# Nanobody swaps against a Lonepinella cupin

The target is a quercetin dioxygenase-like cupin family protein from Lonepinella.

Target sequence: MKKVLSLLAITTFALAHQAIAQESSPTTVKIETGTQAGKVLTEKGRVFVNQSGTVVHGFFKAGDKMKRHNHDGYELFFTVLKGKANIVLDDKETHPINAGEILYFNGKHFINADFPEETEVLISLIKE

Starting nanobody, numbered sequentially along the chain: EVQLVESGGGLVQAGGSLRLSCVASGIDDPLYPMAWYRQPPGNERDWVATILGDRTSYADSVKGRFTVSRDNAKNTLYLQMNSLEPEDTATYYCWDMSDMIWGQGTLVTVSS

Structure prediction before any mutation:
């Protein structure tokens, strides 16, 4: 009796489920560790995202640029792991950042950057 | 590989509306953080809007007229453009900060 009703209920739940999935809800990207407590992350891209923030592992070629934008409502930690980033805040405040260095700034400020050499970064965006 | 494909551009009269879409492929997870940029003819790409989590921000020139949103189930970023003006004429690009990639762009032409 439940399995015959579950075909009809599946159709009803599927419609409701699709409607719920289309709502504006926070999305979490979780790192799958399987049976281990931790995982070494080496790949390009977003390595973590939840309601509290985002961590991005970025790779830039020499001559690449990051165009002007901001992330209002977040604190930013721009870490250079390898290479060099020439960061500009609010079109005027210049910060050359070398490997091993971290630039902090509040996300209300606009950032643009250029990368004079091959550069690897870790960008942490923490919700205020 | 991650790819971004913009669509929804076209010719529209001043005062009109248009909704742009940016579909991400090659990703199994949601699009964060994302931005819209636009490149007016003969000019550099200019920032339009950013979305990250539940936070959005907009360039002053588009505030109150443009709205960025996303549909996580479809891996799609939207830009709703209202009260369009001739100076909104540009190729519109979406940008994925996580993978540092651009879409191919979609042309919006606003006639007076």
């Amino acid at each position: 009796m439940k399995k015959v009703l579950s075909l009809l209920a599946i159709t009803t739940f599927a419609l409701a489920h699709q409607a719920i999935a289309q709502e504006s809800s926070p999305t979490t990207v979780k790192i799958e560790t399987g049976t281990q407590a931790g995982k070494v992350l080496t790949e390009k891209g977003r390595v973590f995202v939840n309601q509290s923030g985002t961590v991005v592992h970025g790779f830039f070629k020499a001559g690449d640029k990051m165009k002007r934008h901001n992330h209002d409502g977040y604190e930013l930690f721009f870490t250079v792991l390898k290479g060099k980033a020439n960061i500009v805040l609010d079109d005027k405040e210049t910060h050359p950042i070398n490997a091993g260095e971290i630039l902090y700034f509040n996300g209300k400020h606009f950032i643009n950057a250029d990368f004079p050499e091959e550069t690897e970064v870790l960008i942490s965006l923490i919700k205020e | 590989e991650v790819q971004l494909v913009e669509s929804g551009g076209g010719l529209v009269q001043a005062g009109g509306s248009l909704r742009l879409s940016c579909v991400a492929s090659g990703i199994d997870d949601p699009l964060y953080p994302m931005a819209w940029y636009r490149q007016p003819p003969g000019n550099e790409r200019d920032w339009v809007a950013t979305i990250l989590g539940d936070r959005t921000s907009y360039a002053d020139s588009v505030k109150g007229r443009f709205t960025v949103s996303r549909d996580n189930a479809k891996n799609t970023l939207y830009l709703q453009m209202n009260s369009l003006e001739p100076e909104d004429t540009a190729t519109y690009y979406c940008w994925d900060m996580s993978d540092m990639i651009w879409g191919q762009g979609t042309l919006v032409t606003v006639s007076s």

All structures and outcomes here are computed predictions, untested by experiment.

## Round 1: p.Asp29Glu/p.Pro30Leu

Q: What happens when the binder's CDR1 gets a longer acid and trades a proline for leucine?

A: The pair is predicted to improve binding and enters the working design. Binder Asp29 formed a salt bridge with target Arg46, whereas Glu29 lies against target Val29. Binder Pro30 grazed that valine, and Leu30 has no steady partner. Binder Tyr32 gains contact with target Arg46 and Val49, although a hydrogen bond to target Thr27 and a contact with target Met66 disappear. The benefit may come from the loop resettling.

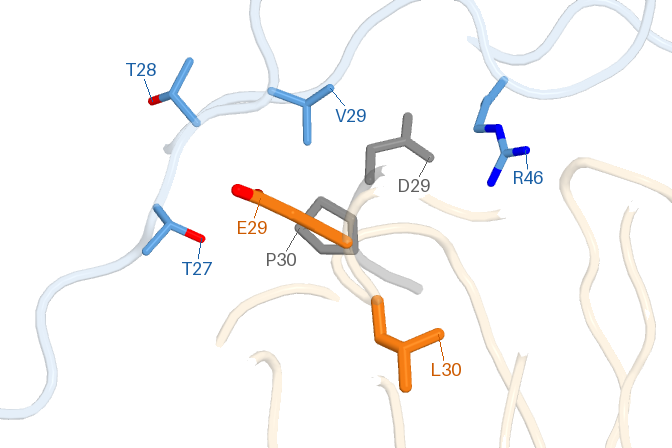
The p.Asp29Glu/p.Pro30Leu swaps near target Val29 and Arg46, with old side chains gray, new ones orange and target residues blue. Only one of the repeated predictions is pictured each time, with dashes for its possible hydrogen bonds; the text follows the consensus of the predictions, so the two can differ.

## Round 2: p.Ile27Arg/p.Asp54Ala/p.Ser98Leu/p.Asp99Glu

Q: How do these swaps across all three binder loops fare?

A: They are predicted to impair binding greatly, and the working design stands. Previously, binder Asp54 paired with target Lys127, while binder Ile27, Ser98 and, faintly, Asp99 touched target Arg46. Alanine cannot keep the salt bridge, and binder Arg27 may repel the target arginine, but the variant cannot be placed reliably enough to tell.

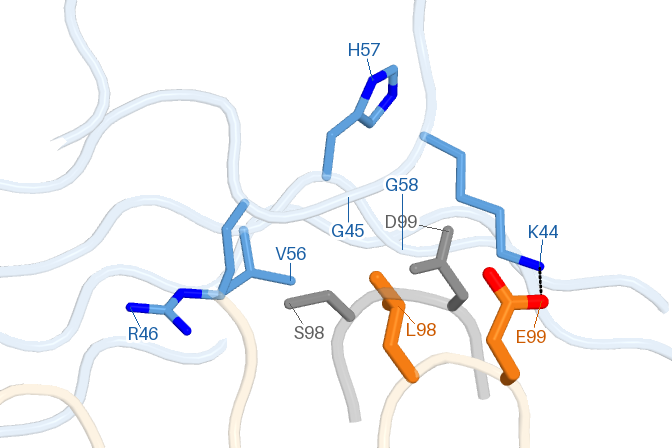
The p.Ser98Leu/p.Asp99Glu swaps beside target Lys44, Gly45 and Arg46.

## Round 3: p.Leu31Phe/p.Pro33Phe/p.Asp54Arg/p.Ser57Arg

Q: What follows from phenylalanines in CDR1 and arginines in CDR2?

A: Predicted binding is severely impaired, so the set is dropped. Binder Leu31 rested against target Thr27 and Val49, and binder Pro33 against target Thr54 and His71. Binder Ser57 hydrogen-bonded to target Asn70. The new arrangement is uncertain, but larger side chains may crowd these sites, and binder Arg54 would bring a like charge toward target Lys127.

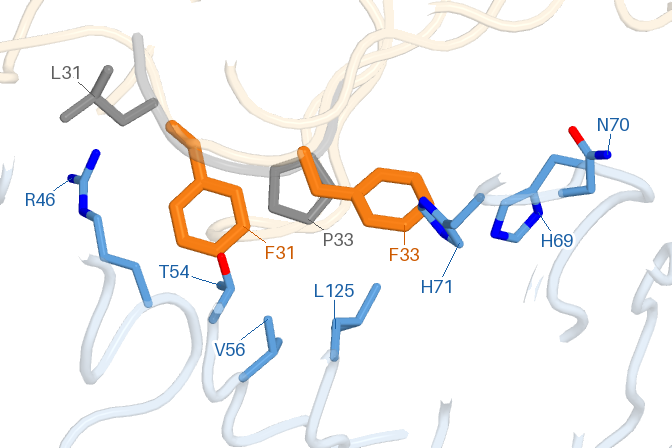
The p.Leu31Phe/p.Pro33Phe swaps overlaid on the earlier pose, near target Thr54, Val56 and His71.

## Round 4: p.Gly26Tyr/p.Glu29Ile/p.Tyr32Trp/p.Met100Thr

Q: What does a more hydrophobic CDR1 do alongside a threonine in CDR3?

A: This combination is predicted to impair binding sharply and is not kept. Binder Glu29 and Tyr32 both met target Val29, and binder Met100 lay against target Phe60 and Met66. Binder Gly26 had no lasting contact, though glycine can help a loop turn. With no dependable bound structure, the responsible swap is unclear.

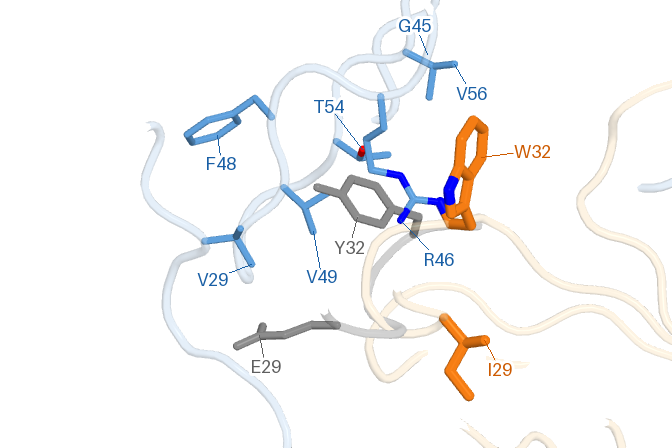
The p.Glu29Ile/p.Tyr32Trp swaps with target Val29, Arg46 and Val49.

## Round 5: p.Thr50Pro/p.Asp54Trp

Q: How does CDR2 respond to proline and tryptophan in place of polar residues?

A: Binding is predicted to be heavily impaired, and both swaps are discarded. Binder Thr50 hydrogen-bonded to the backbone of target Asn70, and proline has no hydroxyl to offer. Tryptophan lacks the charge that paired binder Asp54 with target Lys127. Either loss could explain why no convincing complex emerges.

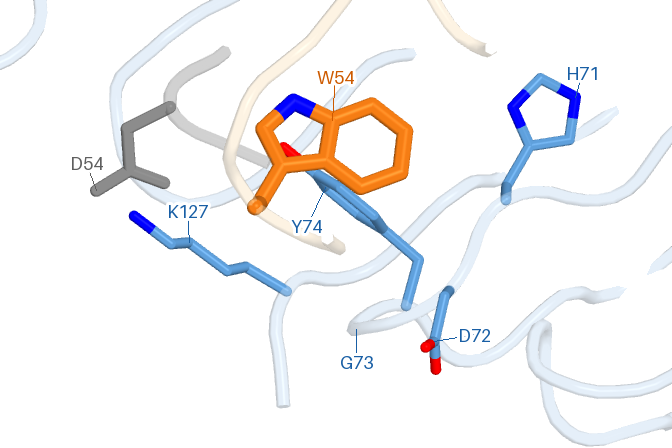
The p.Asp54Trp swap superimposed on the earlier pose, beside target Tyr74 and Lys127.

## Round 6: p.Ile27Leu/p.Leu52Phe/p.Trp95Phe/p.Met97Ile

Q: What if hydrophobic residues in each loop are exchanged for other hydrophobic shapes?

A: The exchanges are predicted to impair binding greatly, and none carries forward. Binder Ile27 touched target Arg46, and binder Leu52 fitted against target Tyr74 and Leu125. In CDR3, Trp95 met target His69 and Met97 met target Ile123. The variant's placement is unresolved, which suggests that shape matters as well as hydrophobicity.

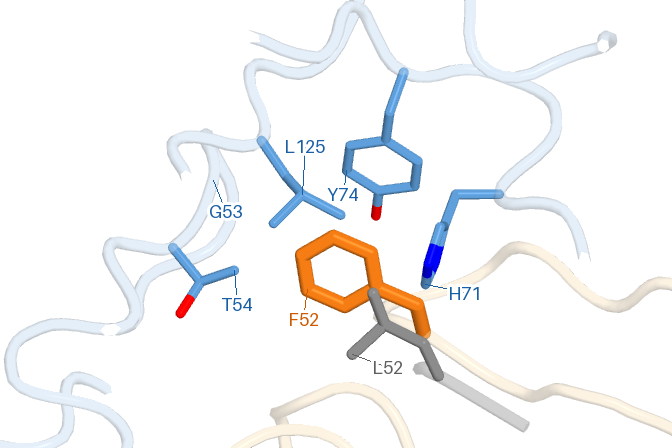
The p.Leu52Phe swap among target Thr54, His71, Tyr74 and Leu125.

## Round 7: p.Thr50Gln/p.Ser98Ile

Q: What comes of replacing small hydroxyl side chains in CDR2 and CDR3 with larger ones?

A: A large impairment of binding is predicted, leaving the working design unchanged. Glutamine may be too long to reproduce binder Thr50's bond to the target Asn70 backbone. Branched isoleucine may fit poorly where binder Ser98 met target Gly45 and Arg46. There is no reliable pose to check either idea.

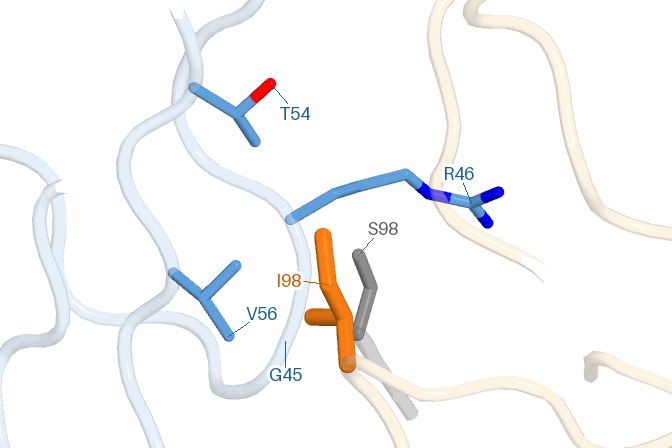
The p.Ser98Ile swap laid onto the earlier pose, near target Gly45, Arg46 and Val56.

## Round 8: p.Tyr32Ile/p.Arg55Ile

Q: How does isoleucine serve at these CDR1 and CDR2 positions?

A: Together the swaps are predicted to impair binding severely and are set aside. Binder Tyr32 covered target Val29, Arg46 and Val49. Binder Arg55 hydrogen-bonded to the target Gly73 backbone and lay along target Tyr74 and Lys127. The new contacts are uncertain, but lost reach may outweigh any relief from repulsion with that lysine.

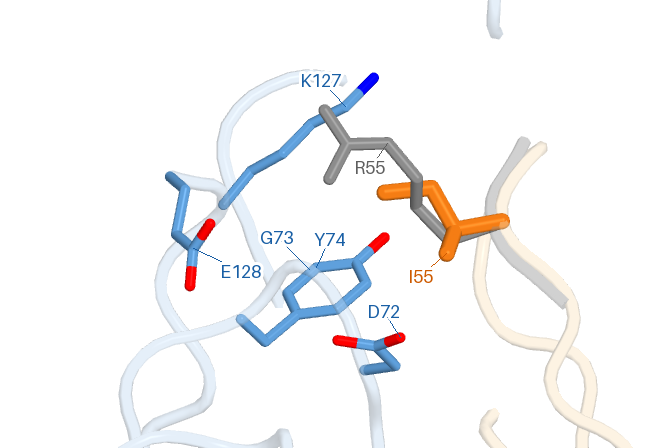
The p.Arg55Ile swap overlaid on the earlier pose, beside target Gly73, Tyr74 and Lys127.

## Round 9: p.Ile27Leu/p.Tyr32Trp/p.Asp99Tyr/p.Met100Glu

Q: What do leucine and tryptophan in CDR1 do with tyrosine and glutamate in CDR3?

A: They are predicted to improve binding, and this becomes the working design. Binder Trp32 keeps the tyrosine's partners and extends to target Val47 and Phe48, plausibly because its broader ring covers more of that strand. Where binder Asp99 made only glancing contact, Tyr99 lies against target Gly45 and Arg46 and forms a backbone hydrogen bond with target Lys44.

Binder Leu27 still meets target Arg46, while binder Glu100 keeps target Phe60 but loses Met66. No swap earns sole credit, and both CDR1 swaps appeared earlier in combinations that fared poorly.

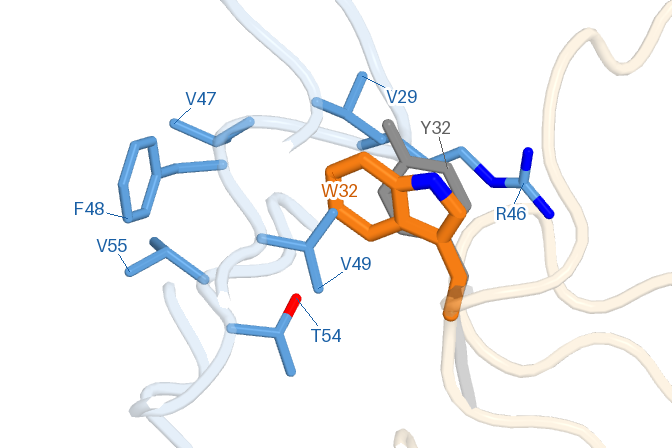
The p.Tyr32Trp swap with target Val29, Arg46, Val47, Phe48 and Val49.

## Round 10: p.Asp54Pro/p.Ser98Leu

Q: What is the effect of proline in CDR2 with leucine in CDR3?

A: The pair is predicted to impair binding greatly and is dropped. Proline removes the acid that paired with target Lys127 and constrains the loop. Leucine adds bulk where binder Ser98 nestles against target Gly45, Arg46 and Val56. Either might account for the lack of a well-defined complex.

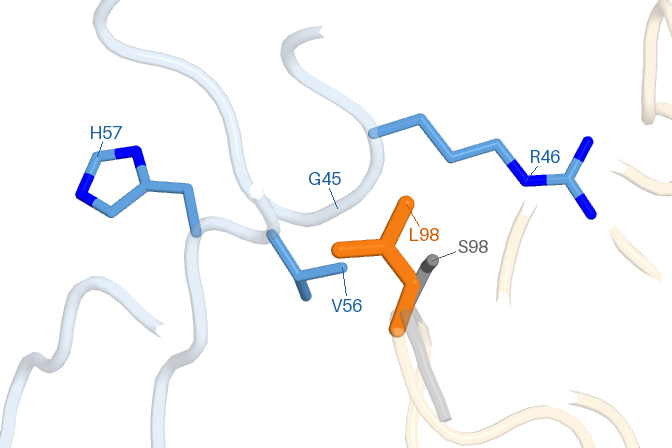
The p.Ser98Leu swap superimposed on the earlier pose, near target Gly45, Arg46 and Val56.

## Round 11: p.Leu27Asp/p.Asp28Leu/p.Leu52Ile/p.Glu100Ser

Q: What if CDR1 neighbours trade places, CDR2 takes isoleucine and CDR3 takes serine?

A: Modelled binding is sharply impaired, so the working design stays. Binder Leu27 touched target Arg46 and binder Asp28 brushed it, but neither replacement holds a contact. Binder Ile52 keeps target Tyr74 and Leu125 while exchanging Thr54 for His71, and binder Ser100 still meets target Phe60. The binder shifts, and its Trp32 leaves target Phe48, hinting at a poorer CDR1 fit.

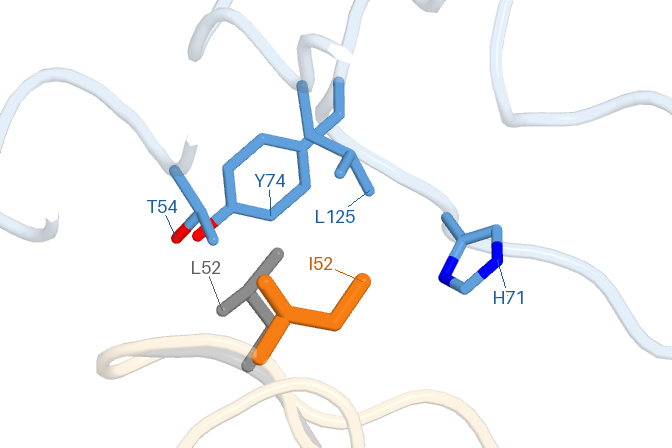
The p.Leu52Ile swap among target Thr54, His71, Tyr74 and Leu125.

## Round 12: p.Arg55Tyr/p.Ser98Gly

Q: How do an aromatic ring in CDR2 and glycine in CDR3 fare?

A: They are predicted to impair binding heavily, and neither is retained. Tyrosine may not follow binder Arg55's path along target Tyr74 and Lys127. Glycine removes the binder side chain beside target Gly45, Arg46 and Val56 and may loosen the loop. The variant's position is too uncertain to separate these effects.

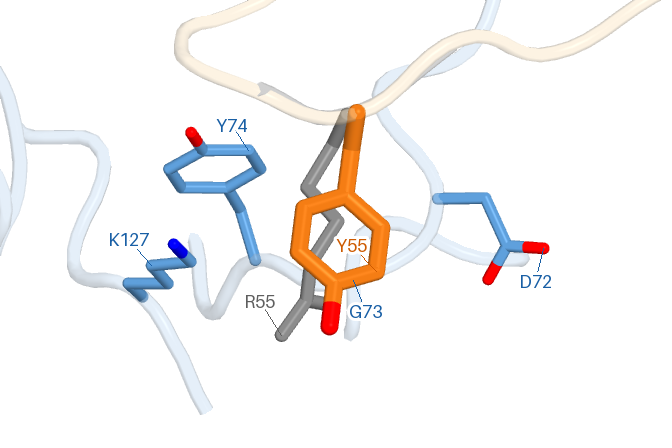
The p.Arg55Tyr swap laid onto the earlier pose, beside target Tyr74 and Lys127.

## Round 13: p.Pro33Val/p.Leu52Ala/p.Tyr99Gln/p.Glu100Asn

Q: What happens with small hydrophobic residues in CDR1 and CDR2 and amides in CDR3?

A: Predicted binding is about unchanged, and the working design is kept. Binder Val33 only skims target Thr54 and Val56, where proline sat closely. Binder Ala52 loses target Thr54 and Leu125 but preserves the backbone hydrogen bond with target Tyr74. Binder Gln99 leaves target Lys44 through Arg46 for Pro26.

In the shifted pose, binder Asn100 retains target Phe60 and hydrogen-bonds to target Asp64, while binder Trp32 hydrogen-bonds to target Thr54. These gains may offset the losses.

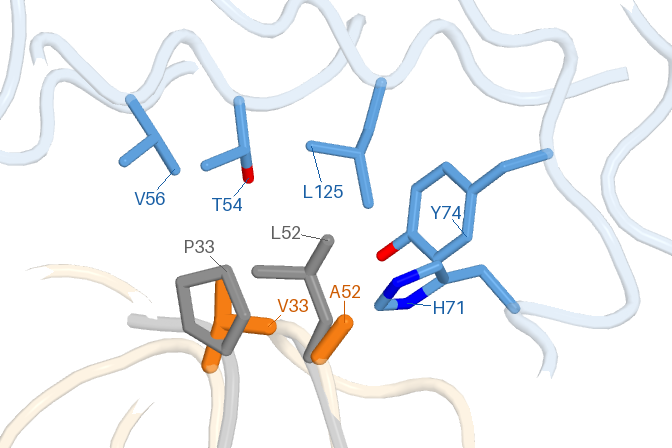
The p.Pro33Val/p.Leu52Ala swaps near target Thr54, Val56 and Tyr74, with the old binder laid onto the new pose.

## Round 14: p.Ser57Met/p.Ser98Arg

Q: What do long side chains do in place of serines in CDR2 and CDR3?

A: These swaps are predicted to impair binding severely and are discarded. Methionine lacks the hydroxyl of binder Ser57, which bonded to target Asn70. Binder Arg98 would add bulk and positive charge beside target Arg46. Both explanations are tentative, since no trustworthy pose results.

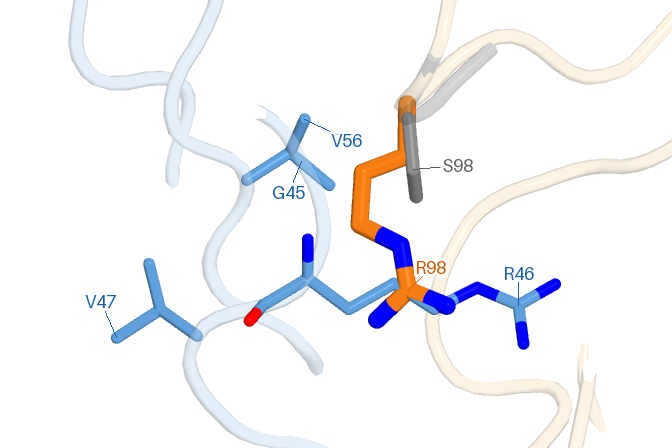
The p.Ser98Arg swap overlaid on the earlier pose, near target Gly45, Arg46 and Val56.

## Round 15: p.Trp32Ser/p.Ser57Ala/p.Asp96Tyr/p.Met97Leu

Q: What follows from trimming CDR1 and CDR2 side chains while putting tyrosine and leucine in CDR3?

A: Binding is predicted to be greatly impaired, and the set is rejected. Of the tryptophan's partners, binder Ser32 keeps only target Val47. Binder Ala57 loses the hydrogen bond to target Asn70. Binder Tyr96 trades a salt bridge with target Arg46 for a hydrogen bond to target Thr28, and binder Leu97 exchanges target Ile123 for Met66. The pose shifts, perhaps because several anchors go at once.

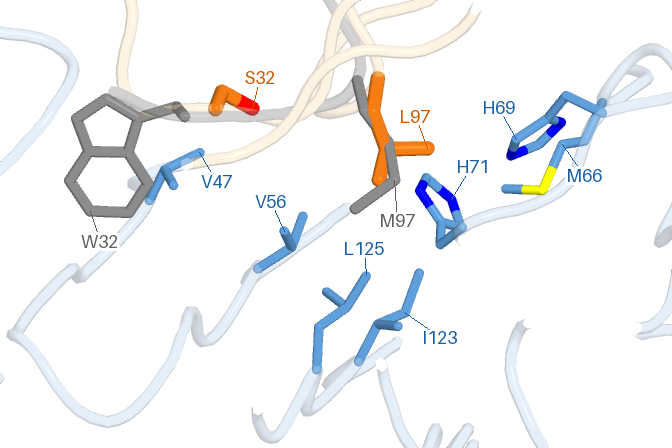
The p.Trp32Ser/p.Met97Leu swaps with target Val47, Val56, Met66 and Ile123.

## Round 16: p.Glu29Arg/p.Glu100Phe

Q: What if glutamates in CDR1 and CDR3 become arginine and phenylalanine?

A: The change is predicted to impair binding and is not adopted. Binder Phe100 reaches beyond target Phe60 to Val56, Gly58, Met66 and Ile123, a largely hydrophobic patch. However, binder Arg29 loses target Val29, and binder Tyr99 loses its bond with target Lys44. The new arginine keeps a backbone hydrogen bond with target Arg46, so like charges may also play a part. Extra packing alone does not ensure a better prediction.

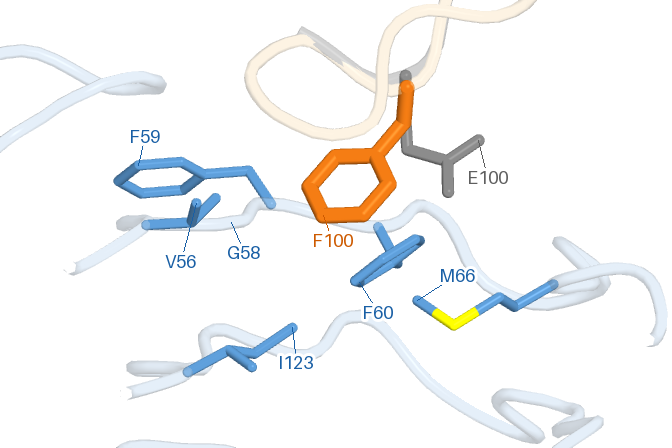
The p.Glu100Phe swap among target Val56, Phe60, Met66 and Ile123.

## Round 17: p.Leu52Gly/p.Tyr99Phe

Q: What is the effect of removing a CDR2 side chain and a CDR3 hydroxyl?

A: A severe impairment of binding is predicted, so neither swap stays. Binder Leu52 lay against target Thr54, Tyr74 and Leu125, and binder Tyr99 against target Gly45 and Arg46. The new contacts cannot be assigned. Because alanine was tolerated at binder position 52 in round 13, glycine's flexibility may matter more than the lost bulk.

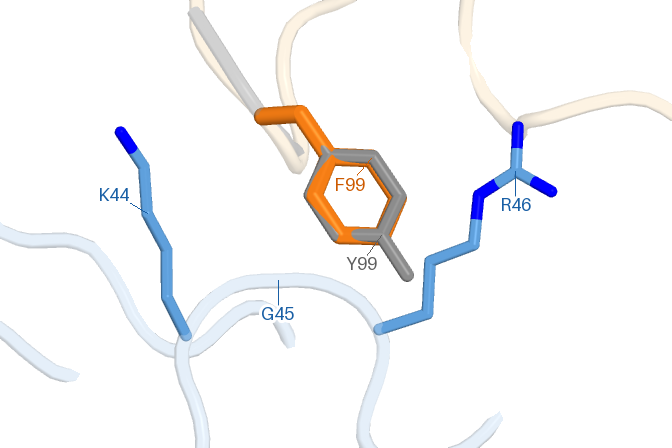
The p.Tyr99Phe swap superimposed on the earlier pose, beside target Lys44, Gly45 and Arg46.

## Round 18: p.Asp28Gln/p.Tyr99Asn

Q: How do neutral amides serve at these CDR1 and CDR3 sites?

A: They are predicted to impair binding sharply and are left out. Binder Gln28 loses the aspartate's faint touch on target Arg46. Binder Asn99 merely brushes target Gly45, without the tyrosine's bond to target Lys44. The salt bridge from binder Asp96 to target Arg46 also disappears, suggesting a wider loosening around that arginine.

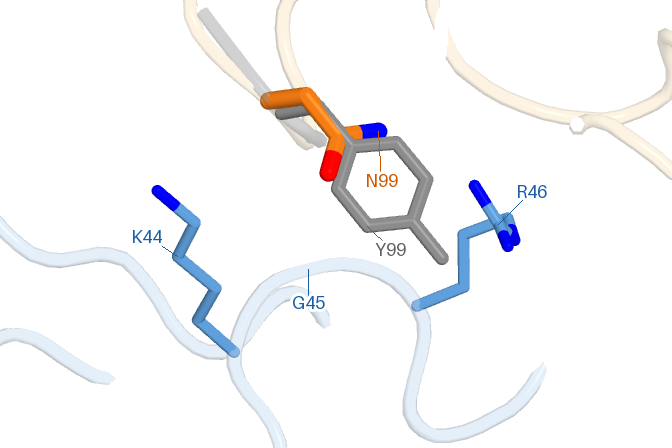
The p.Tyr99Asn swap beside target Lys44, Gly45 and Arg46.

## Round 19: p.Leu52Asp/p.Tyr99Phe

Q: What does aspartate in CDR2 do alongside phenylalanine in CDR3?

A: The pair is predicted to impair binding greatly, and the working design stands. No credible pose emerges. Burying a charge where binder Leu52 met target Tyr74 and Leu125 could be costly. However, binder Phe99 is shared with round 17 and could contribute to both outcomes.

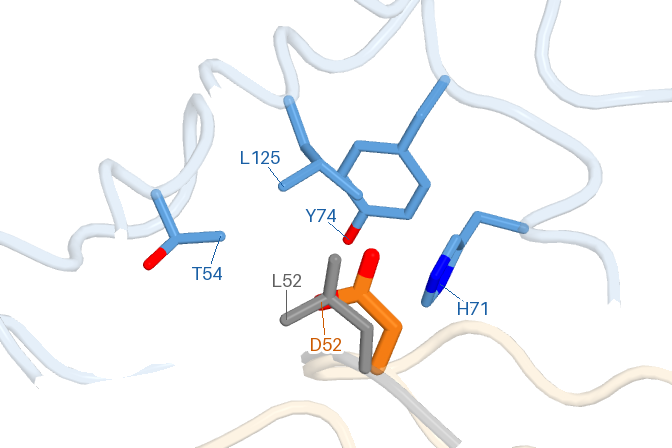
The p.Leu52Asp swap laid onto the earlier pose, among target Thr54, Tyr74 and Leu125.

## The overall best design

The best design comes from round 9 and carries p.Ile27Leu/p.Asp29Glu/p.Pro30Leu/p.Tyr32Trp/p.Asp99Tyr/p.Met100Glu. These swaps are predicted to improve binding greatly over the start, with moderate confidence in the modelled interface.

Final sequence: EVQLVESGGGLVQAGGSLRLSCVASGLDELLWPMAWYRQPPGNERDWVATILGDRTSYADSVKGRFTVSRDNAKNTLYLQMNSLEPEDTATYYCWDMSYEIWGQGTLVTVSS

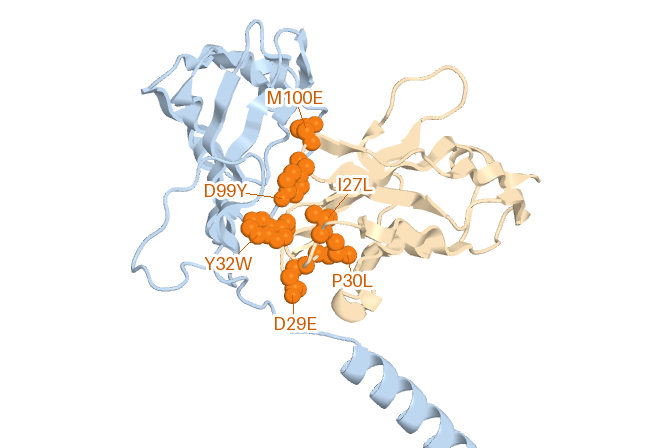
The final complex, with the target pale blue, the binder pale orange and side chains that differ from the start as orange spheres.

## What this target wants from a binder

Swaps always came in groups, so preferences at single positions are inferences. The predictions favor surrounding target Arg46 with binder Leu27, Glu29, a salt-bridging Asp96 and the broad aromatics Trp32 and Tyr99. They also favor serine at binder position 98, where every replacement, larger or smaller, accompanied a large setback.

In CDR2, the predictions favor the small hydroxyl residues Thr50 and Ser57 for bonding to target Asn70, an acid at position 54 facing target Lys127, and a long Arg55 along target Tyr74. Leucine suits binder position 52, although alanine is tolerated in one combination.

Binder Trp95 and Met97 supply hydrophobic contact with target His69 and with target Val56 and Ile123, respectively, while varied side chains at binder position 100 reach target Phe60. The binder's framework residues Tyr37, Arg45, Trp47 and Trp102, never varied, meet the target loop from Lys67 to Asn70.

The predictions disfavor combinations that add bulk at binder position 98, remove the acid at 54 or 96, shrink the aromatic at 32, or bring positive charge near target Arg46.